Minibinder variants against an IS66 family transposase

A phenylalanine on a helix of the target was the most distinctive residue of this site, with side chains from two binder helices gathered around its ring in the starting model. The target was the transposase IS66 family protein from Methanobrevibacter oralis, possibly a single domain of it, and the binder was a minibinder of 81 residues. All structures and outcomes here were computed, not measured, and real binding may differ.

Target sequence: MREIGFDHQHCTFHLLLNINEELREELKQIRKEYESNLKKQNPKLSETQIKKQSKNMINNYKIEINEYLSIFYKLFKKETYEEAIEYINFLKEKLINLSTNSSKILKEKILPRITKNTYTSLKKDTKEN

Starting binder sequence: SKKKRRADMKIFLDVLSFLSKNMQDYFVNKDDNDKDAKKFLKFLRKVADDVSAAIKQGKSVKEVEALKKKSEKEVIALAAQ

This is the structural model for those sequences.
């Protein structure tokens, strides 16, 4: 197995940080939209009740996304390209079981980046003598 | 050598676990205040850069762990704001 270089390790750390930042921003927009709809559907609710309900709603997304992220991070522990590709397929299957919004967010933010990172880090069929 | 490569991999995995745990804890436990989230992520980016530099310099697992411990105190202080 090839040694992981400094540039790859640094890119992986920033990949994770970028994914987190983008996930948080998306959830912020989802929460704002939920609060707007909640006010329209329930004009008698106080601002405090709206904030409590939107917090509960967004916490369900956060829990679901964090559970997925906990298995996602294991991808970077794979030692061969073949193992990593198999695990990416597993991660794709897990997305199907998530809520529609969580699945969409994770598919858009994670899958394109991990395929490229995995290929670069583990490079298939490198020959050495 | 294989021994050096395994040590580097262990350090990489330890740092990965540190970053992921802190991002997840912050993600679950903090309200979405945009300025606070940006400060926290900026700090974690600095930690990633400092740890990556330490790994490149050949720092030991103990030295990297000491850096993470110092960074953990700063994370707690930032989360308390």
């Amino acid at each position: 197995m090839r040694e992981i270089g400094f540039d790859h390790q640094h890119c992986t750390f920033h990949l994770l940080l970028n994914i987190n930042e983008e996930l948080r921003e998306e959830l912020k927009q989802i929460r704002k939209e939920y609060e707007s709809n909640l006010k329209k559907q329930n004009p008698k609710l106080s601002e405090t009740q709206i904030k409590k309900q939107s917090k509960n709603m967004i916490n369900n997304y956060k829990i679901e996304i964090n559970e997925y992220l906990s298995i996602f991070y294991k991808l970077f522990k794979k030692e061969t390209y073949e193992e990593a590709i198999e695990y990416i397929n597993f991660l794709k299957e897990k997305l199907i079981n998530l809520s529609t919004n969580s699945s969409k967010i994770l598919k858009e933010k994670i899958l394109p980046r991990i395929t490229k990172n995995t290929y670069t880090s583990l490079k298939k069929d490198t020959k050495e003598n | 050598s294989k021994k050096k490569r395994r040590a580097d991999m262990k350090i990489f995995l330890d740092v990965l676990s540190f970053l992921s745990k802190n991002m997840q804890d912050y993600f679950v436990n903090k309200d979405d205040n945009d300025k606070d989230a940006k400060k926290f992520l900026k700090f974690l980016r600095k930690v990633a850069d400092d740890v990556s530099a330490a790994i490149k310099q050949g720092k030991s697992v103990k030295e990297v762990e000491a850096l993470k411990k110092k960074s953990e105190k700063e994370v707690i202080a930032l989360a308390a704001q």

That phenylalanine was target Phe13. One end of the site held target Phe6 and His10, and the other was rich in charged residues, including Arg24, Lys28 and Lys55. The binder covered this surface with helix 1, helix 2 and the loop between them. Each variant made one change to the parent sequence, meaning the best design up to that point, and was compared with it.

1. The model suggested that Val28→Pro left affinity for the target far lower than before. Binder Val28, at the end of helix 1, had rested against target Asn66, and with proline there the binder could not be placed reliably on the target. Proline lacks a backbone amide hydrogen and restricts the chain's geometry, so it may have distorted the last turn of the helix. The starting design remained the parent sequence.

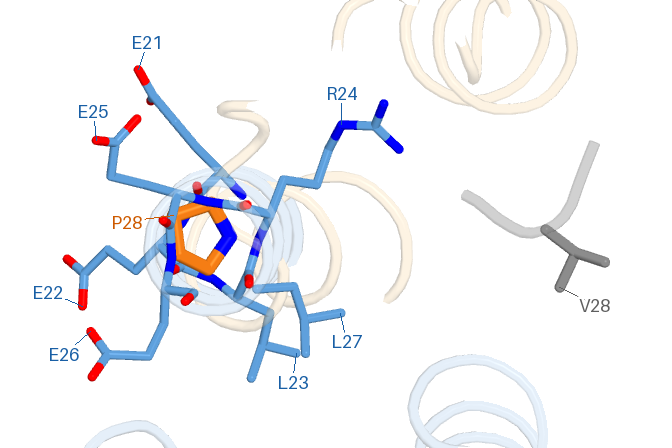
Val28→Pro laid onto the earlier design's pose near target Leu23, Arg24 and Leu27, with the old side chain gray, the new one orange and target residues blue. Only one of the repeated predictions is pictured each time, with dashes for its possible hydrogen bonds; the description keeps to bonds found in a majority of the models.

2. Were the binder to take on Ile55→Thr, the predicted result would be essentially no change in binding. Binder Ile55, in helix 2, had only grazed target Gln9, whereas the threonine hydroxyl formed a hydrogen bond with it. Elsewhere, binder Arg5 lost its salt bridge to target Glu3, and binder Arg45 stopped packing against target His14. A small, uncharged polar residue appeared tolerable here, though its hydrogen bond brought no net benefit. Ile55 was kept.

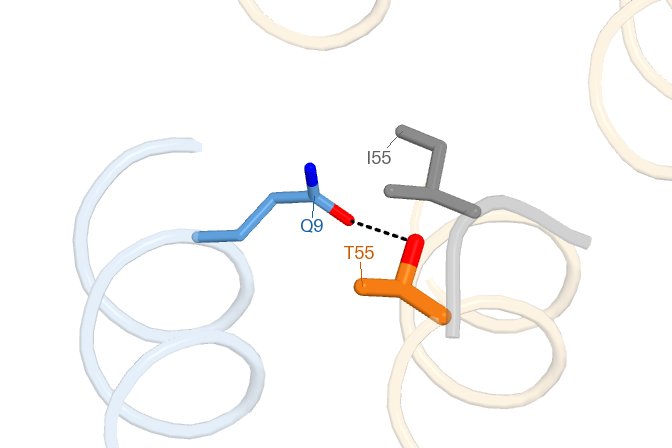
Ile55→Thr beside target Gln9.

3. Under Asp32→Tyr, the interface with the target was expected to become much stronger. Binder Asp32, in the loop, had formed a salt bridge with target Arg24, while the tyrosine only brushed target Arg24 and Lys28. The far end of the interface also rearranged: binder Met9 and Phe12 settled against target Phe6, and Phe12 reached target His10, while binder Met9 left target Ile4 and binder Arg5 left target Glu3. The tyrosine's own contacts did not explain so large a gain, which may have come from a better seating of the whole binder. This variant became the parent sequence.

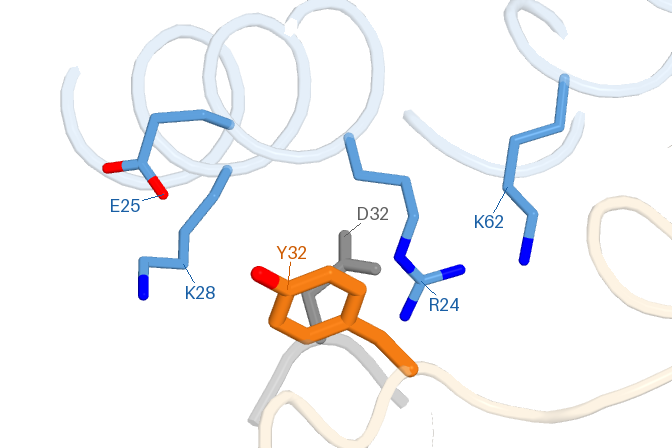
Asp32→Tyr with target Arg24, Glu25, Lys28 and Lys62.

4. Phe27→Glu against the parent sequence was, in predicted binding, about a tie. Binder Phe27, late in helix 1, had lain against target Arg24, Leu27 and Lys62. Glutamate replaced that packing with a salt bridge to target Arg24 and a hydrogen bond to target Asn20, and the backbone hydrogen bond to target Lys62 persisted. Nearby, binder Asp34 and Arg45 gained salt bridges while binder Leu41 lost packing. Arginine offers both a greasy stem and a charged tip, which may be why either side chain could serve. Phe27 stayed.

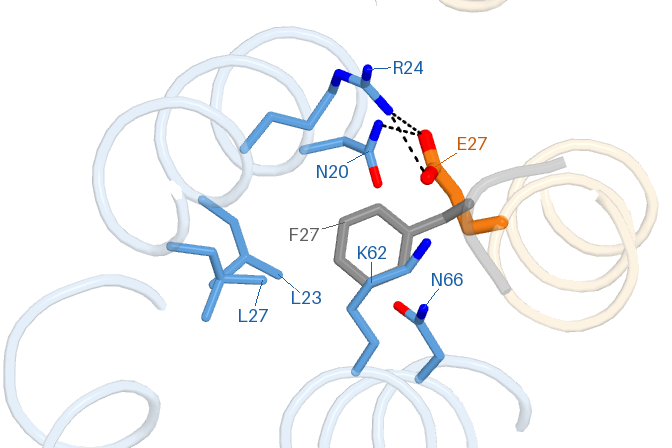
Phe27→Glu among target Asn20, Arg24, Leu27 and Lys62.

5. The Lys21→Leu variant was predicted to keep roughly the affinity of the parent sequence. Binder Lys21, in helix 1, had leaned on target Tyr73, which the shorter leucine hardly reached. Binder Asp34 picked up a salt bridge to target Arg24, and binder Lys30 lost its backbone hydrogen bond to target Lys62. The position seemed peripheral, with little for a hydrophobic side chain to bury itself against. The change was not carried forward.

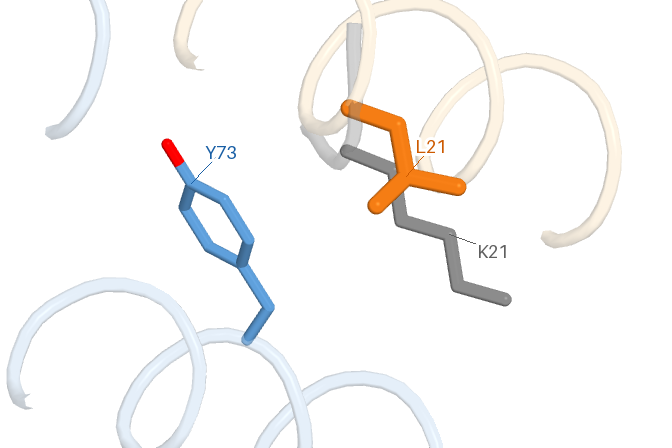
Lys21→Leu next to target Tyr73.

6. For the binder in complex with the target, Ser52→Phe was computed to be an affinity-enhancing change. Binder Ser52, in helix 2, had touched target His10 and formed a hydrogen bond with it. Phenylalanine gave up that bond but spread across target Phe6, Asp7 and His10. Binder Arg5 and Asp8 also closed onto target Phe6, and Arg5 regained its salt bridge to target Glu3, although binder Leu41 and Leu44 lost some packing. The ring probably filled space between the target's aromatic side chains that serine had left open. This variant, which also carried Tyr32, became the parent sequence.

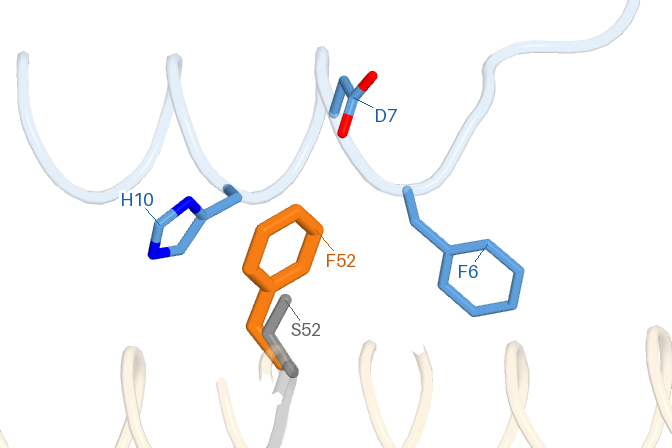
Ser52→Phe with target Phe6, Asp7 and His10.

7. The model suggested that Met9→Leu left affinity lower than before. Binder Met9, early in helix 1, had packed against both target Gly5 and Phe6, and leucine kept only the contact with Phe6. Glycine has no side chain, so a partner has to come right up to its backbone. The long, flexible methionine was probably better able to do that than the shorter, branched leucine, despite their similar hydrophobicity. Met9 was retained.

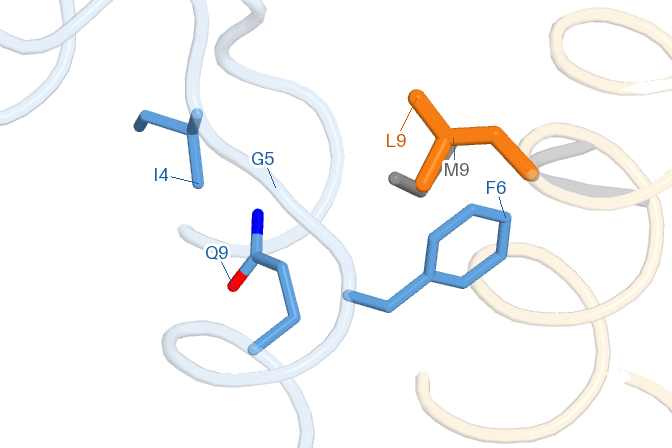
Met9→Leu near target Ile4, Gly5, Phe6 and Gln9.

8. Were the binder to adopt Leu41→Gln, binding would be expected to stay about the same. Binder Leu41, in helix 2, had sat against target Leu17 and Glu21, and glutamine instead formed a hydrogen bond with target Asn20. In helix 1, binder Gln24 moved from target Leu69 to Ser70, and binder Met23 lost touch with target Leu16. This part of the target mixes nonpolar and polar groups, so the exchange of packing for a hydrogen bond plausibly came out even. The parent sequence was unchanged.

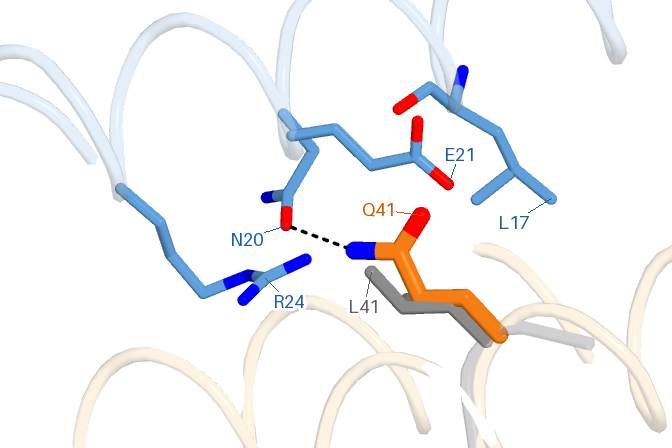
Leu41→Gln with target Leu17, Asn20, Glu21 and Arg24.

9. Under Ile55→Glu, the modelled interface became much weaker. In the parent sequence, binder Ile55 now packed against target Phe6, and glutamate still touched that ring. However, binder Arg5 came away from target Phe6, and the distant salt bridge between binder Asp31 and target Lys55 was lost. Burying a carboxylate against an aromatic ring strips it of water without supplying a counter-charge, a cost that the neutral threonine would have avoided. The change was dropped.

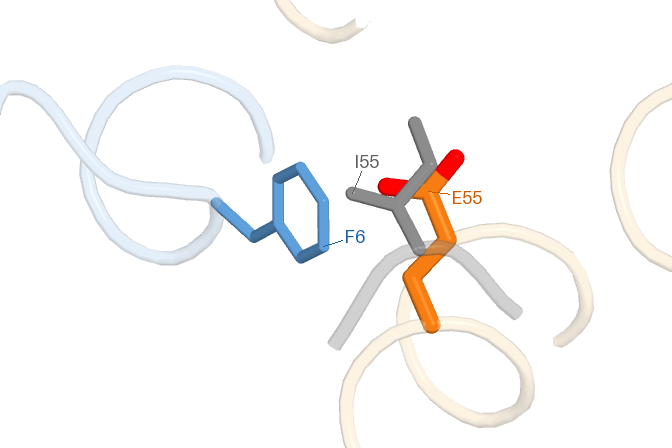
Ile55→Glu beside target Phe6.

10. Ile55→Arg against the parent sequence gave, in predicted binding, a large advantage to the parent. Arginine also kept this helix 2 position in contact with target Phe6, but the binder shifted on the target. Binder Arg5 left target Phe6 and binder Met9 left target Gly5 and Phe6, while binder Phe12 moved onto target Thr12 and Phe13 and binder Leu13 onto target Lys77. Taken with the glutamate result, this suggested that a long side chain of either charge disturbed the packing around target Phe6. Ile55 again stayed.

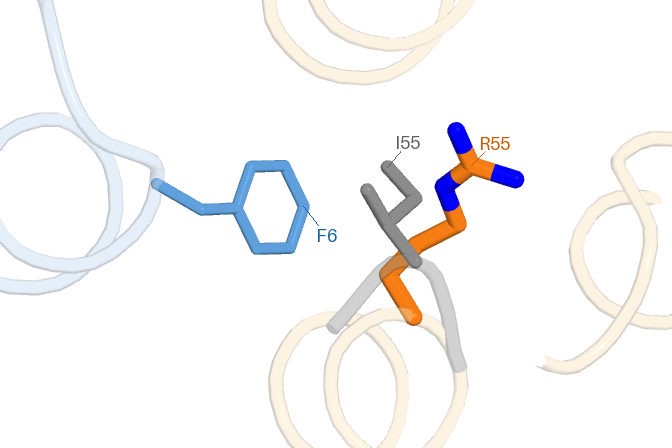
Ile55→Arg beside target Phe6.

11. The Asp34→Gln variant was predicted to lose affinity for the target. Binder Asp34, at the start of helix 2, had packed against target Lys28 and formed a salt bridge with it, while lying close to the like charge of target Glu25. Glutamine made only glancing contact with target Glu21, Arg24 and Glu25, and binder Arg45 lost its salt bridge to target Glu21. Relief of the repulsion apparently did not make up for the lost charge pairing. Asp34 was kept.

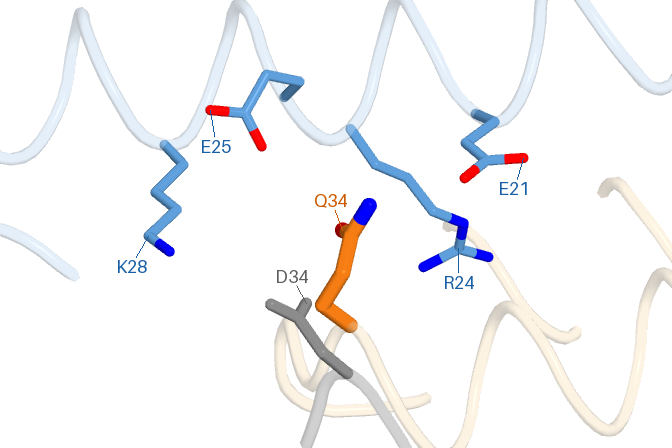
Asp34→Gln with target Glu21, Arg24, Glu25 and Lys28.

12. For the binder in complex with the target, Ser20→Arg was modelled as a roughly affinity-neutral change. Binder Ser20, in the middle of helix 1, had touched only target Tyr73, whereas arginine extended across target Phe13, Leu16, Tyr73 and Phe76. Binder Gln24 gained a hydrogen bond to target Ser70 but left target Leu69, and binder Leu16 lost its contact with target Phe76. The larger side chain may have taken over surface from its neighbours more than it added any. It was not carried forward.

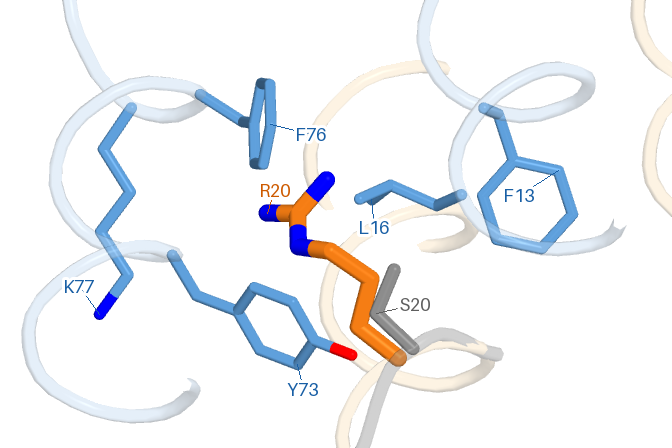
Ser20→Arg among target Phe13, Leu16, Tyr73 and Phe76.

13. The model suggested that Asp31→Tyr left affinity far lower than before. Binder Asp31, in the loop, had formed a salt bridge with target Lys55, and the variant yielded no dependable arrangement of the complex from which to read new contacts. Aspartate often stabilizes turns, so the change may have disturbed the loop as well as removing a charge suited to this basic end of the site. The same substitution had gone the opposite way at neighbouring position 32. Asp31 remained in the parent sequence.

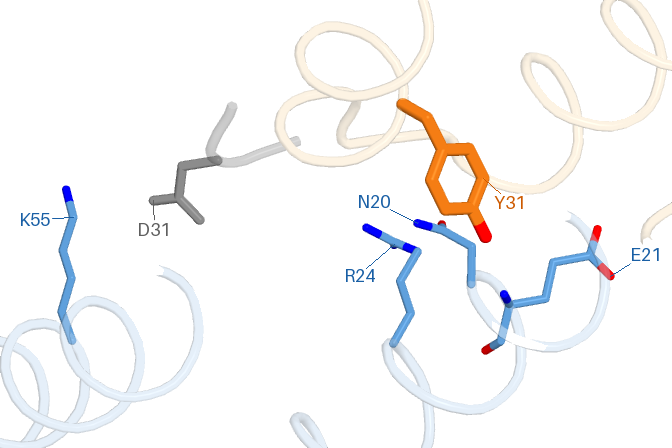
Asp31→Tyr laid onto the earlier design's pose, with target Asn20, Glu21, Arg24 and Lys55.

14. Were the binder to take on Leu19→Trp, the predicted result would be a large loss of binding. Binder Leu19, in helix 1, had packed against target Phe13, and tryptophan did the same without reaching any new partner. Binder Tyr32 gained a backbone hydrogen bond to target Arg24, but binder Phe27 came off target Lys62 and Ile65, and binder Arg5 came off target Phe6. Losses at both ends suggested that the bulky indole wedged the middle of the interface and spoiled the overall fit. Leu19 was retained.

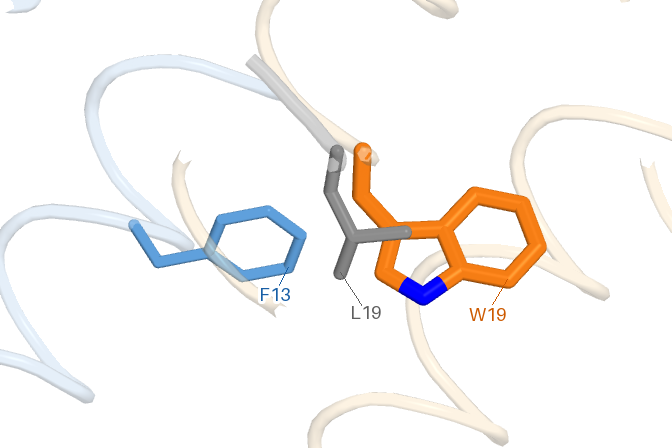
Leu19→Trp beside target Phe13.

15. Under Ala48→Tyr, the interface was expected to become much weaker. Binder Ala48, in helix 2, had set its methyl group against target Phe13. Tyrosine kept that contact, added packing with target His10 and formed a hydrogen bond to the backbone of target Gln9. Meanwhile, binder Leu41 left target Leu17, and binder Asp31 switched its salt bridge from target Lys55 to target Arg31. The new contacts alone did not account for the loss, but alanine's small size may have been what let helix 2 lie close over Phe13. The change was dropped.

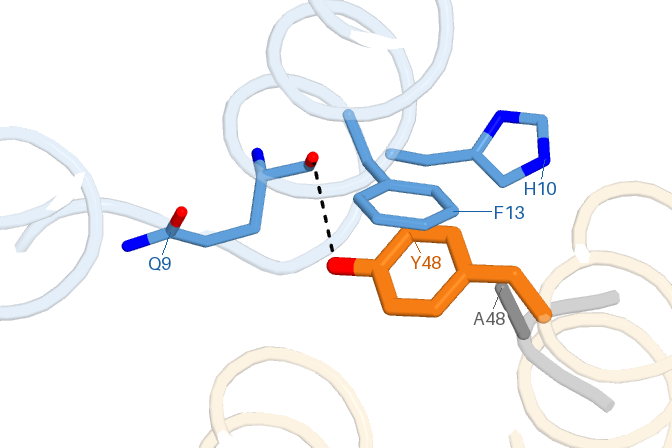
Ala48→Tyr with target Gln9, His10 and Phe13.

16. Leu16→Trp against the parent sequence gave, in computed binding, the advantage to the parent. Binder Leu16, in helix 1, had fitted among target Gln9, Phe13 and Phe76. Tryptophan still packed on both phenylalanines and formed a hydrogen bond to the backbone of target Gln9. Binder Asp31 gained a salt bridge to target Arg31, while binder Leu41 lost contact with target Leu17. The indole was suitably hydrophobic but probably matched the shape of the space less well than leucine, which stayed.

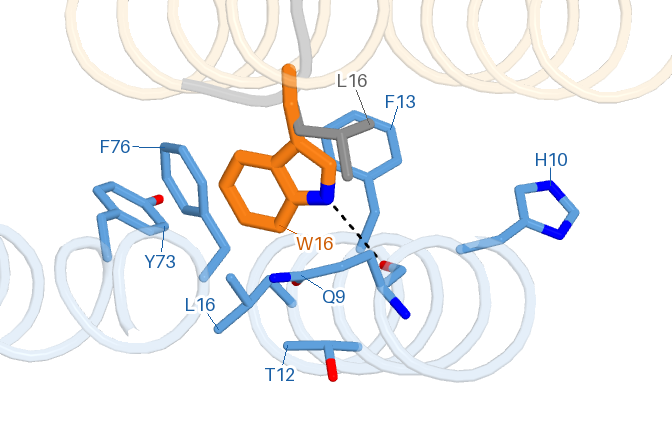
Leu16→Trp among target Gln9, Phe13, Tyr73 and Phe76.

17. The Ser20→Leu variant was predicted to hold about the same affinity as the parent sequence. Like arginine before it, leucine extended this helix 1 position from target Tyr73 to target Phe13, Leu16 and Phe76. Binder Met23 lost target Leu16, binder Gln24 lost target Leu69, and binder Asp31 lost its salt bridge to target Lys55. Position 20 thus seemed to have room for larger residues, charged or nonpolar, without rewarding them. The tie also suggested that a broken bridge to Lys55 did not by itself explain the Asp31→Tyr result. Ser20 was kept.

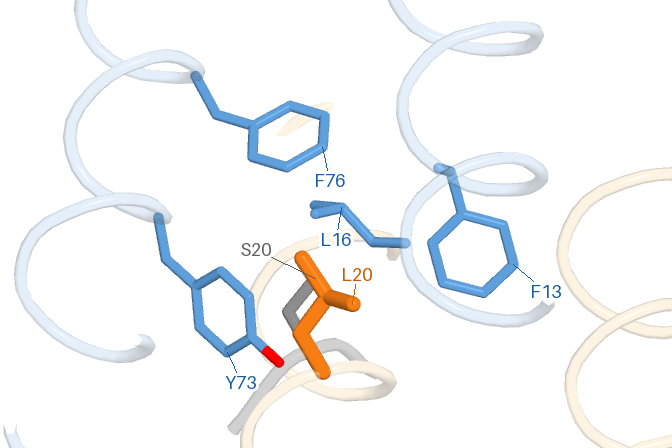
Ser20→Leu among target Phe13, Leu16, Tyr73 and Phe76.

18. For the binder in complex with the target, Arg5→Lys was predicted to be close to affinity-neutral. Binder Arg5, near the start of helix 1, had formed a salt bridge with target Glu3 and lain against target Phe6. Lysine preserved the packing but not the bridge. A charge pair with a loop residue at the edge of the site was probably too exposed to water to contribute much. The parent sequence kept Arg5.

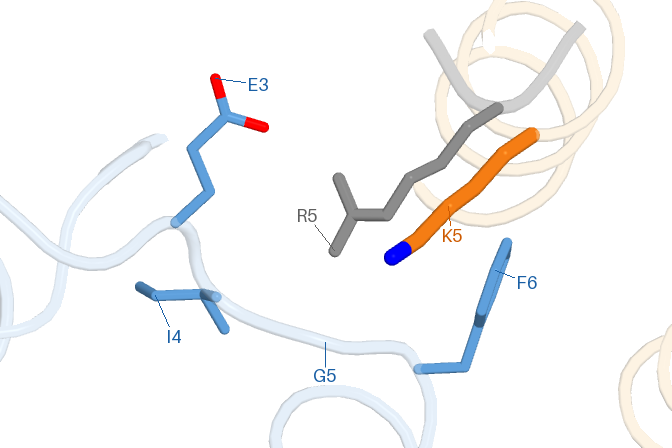
Arg5→Lys near target Glu3, Ile4, Gly5 and Phe6.

19. The model suggested that Leu16→Asp left affinity lower than before. Where binder Leu16 had packed against target Gln9, Phe13 and Phe76, the short aspartate scarcely reached Gln9 and Phe13 and lost Phe76. Binder Asp31 traded target Lys55 for target Arg31, and binder Gln24 left target Leu69. Aspartate likely underfilled the space and put a charge in aromatic surroundings. With tryptophan also disfavored, a mid-sized hydrophobic residue looked the best match, and Leu16 stayed.

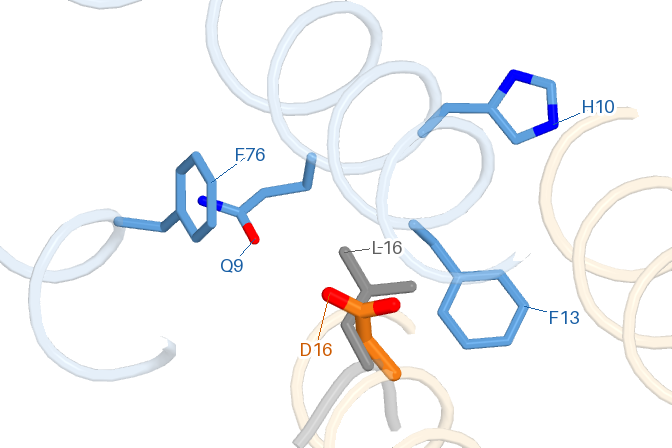
Leu16→Asp with target Gln9, His10, Phe13 and Phe76.

The best design overall was variant 6, carrying Asp32→Tyr + Ser52→Phe. It was predicted to bind far better than the starting design, and its interface was modelled with confidence.

Final binder sequence: SKKKRRADMKIFLDVLSFLSKNMQDYFVNKDYNDKDAKKFLKFLRKVADDVFAAIKQGKSVKEVEALKKKSEKEVIALAAQ

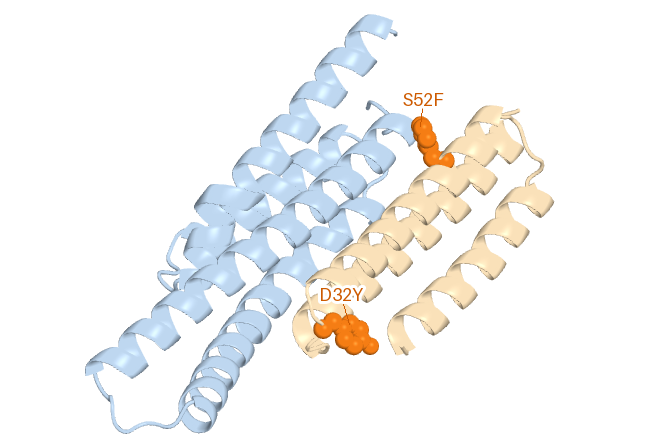
The whole final complex, with the target pale blue, the binder pale orange and the side chains that differ from the start as orange spheres.

The predictions favored a binder that enclosed target Phe6 with uncharged, hydrophobic side chains: a flexible methionine at binder position 9, an aromatic ring at 52 and isoleucine at 55, alongside Phe12. Around target Phe13 they favored a close fit, with leucines at binder positions 16 and 19 and alanine at 48. Binder Arg45 and Asp49 supplied hydrogen bonds to the target's His10, His14 and Asn18, although neither was varied. At the charged end, the predictions favored aspartates at binder positions 31 and 34, facing target Lys55 and Lys28, and tyrosine at 32, for reasons its contacts left unclear.

Binder positions 5, 20, 21, 27 and 41 accepted the alternatives tried with little predicted effect. The predictions argued against large aromatic residues at binder positions 16, 19, 31 and 48, aspartate at 16, either charge at 55 and proline at the end of helix 1. They favored added bulk where the target appeared to leave room, as beside Phe6 and His10, and side chains of modest size directly over Phe13.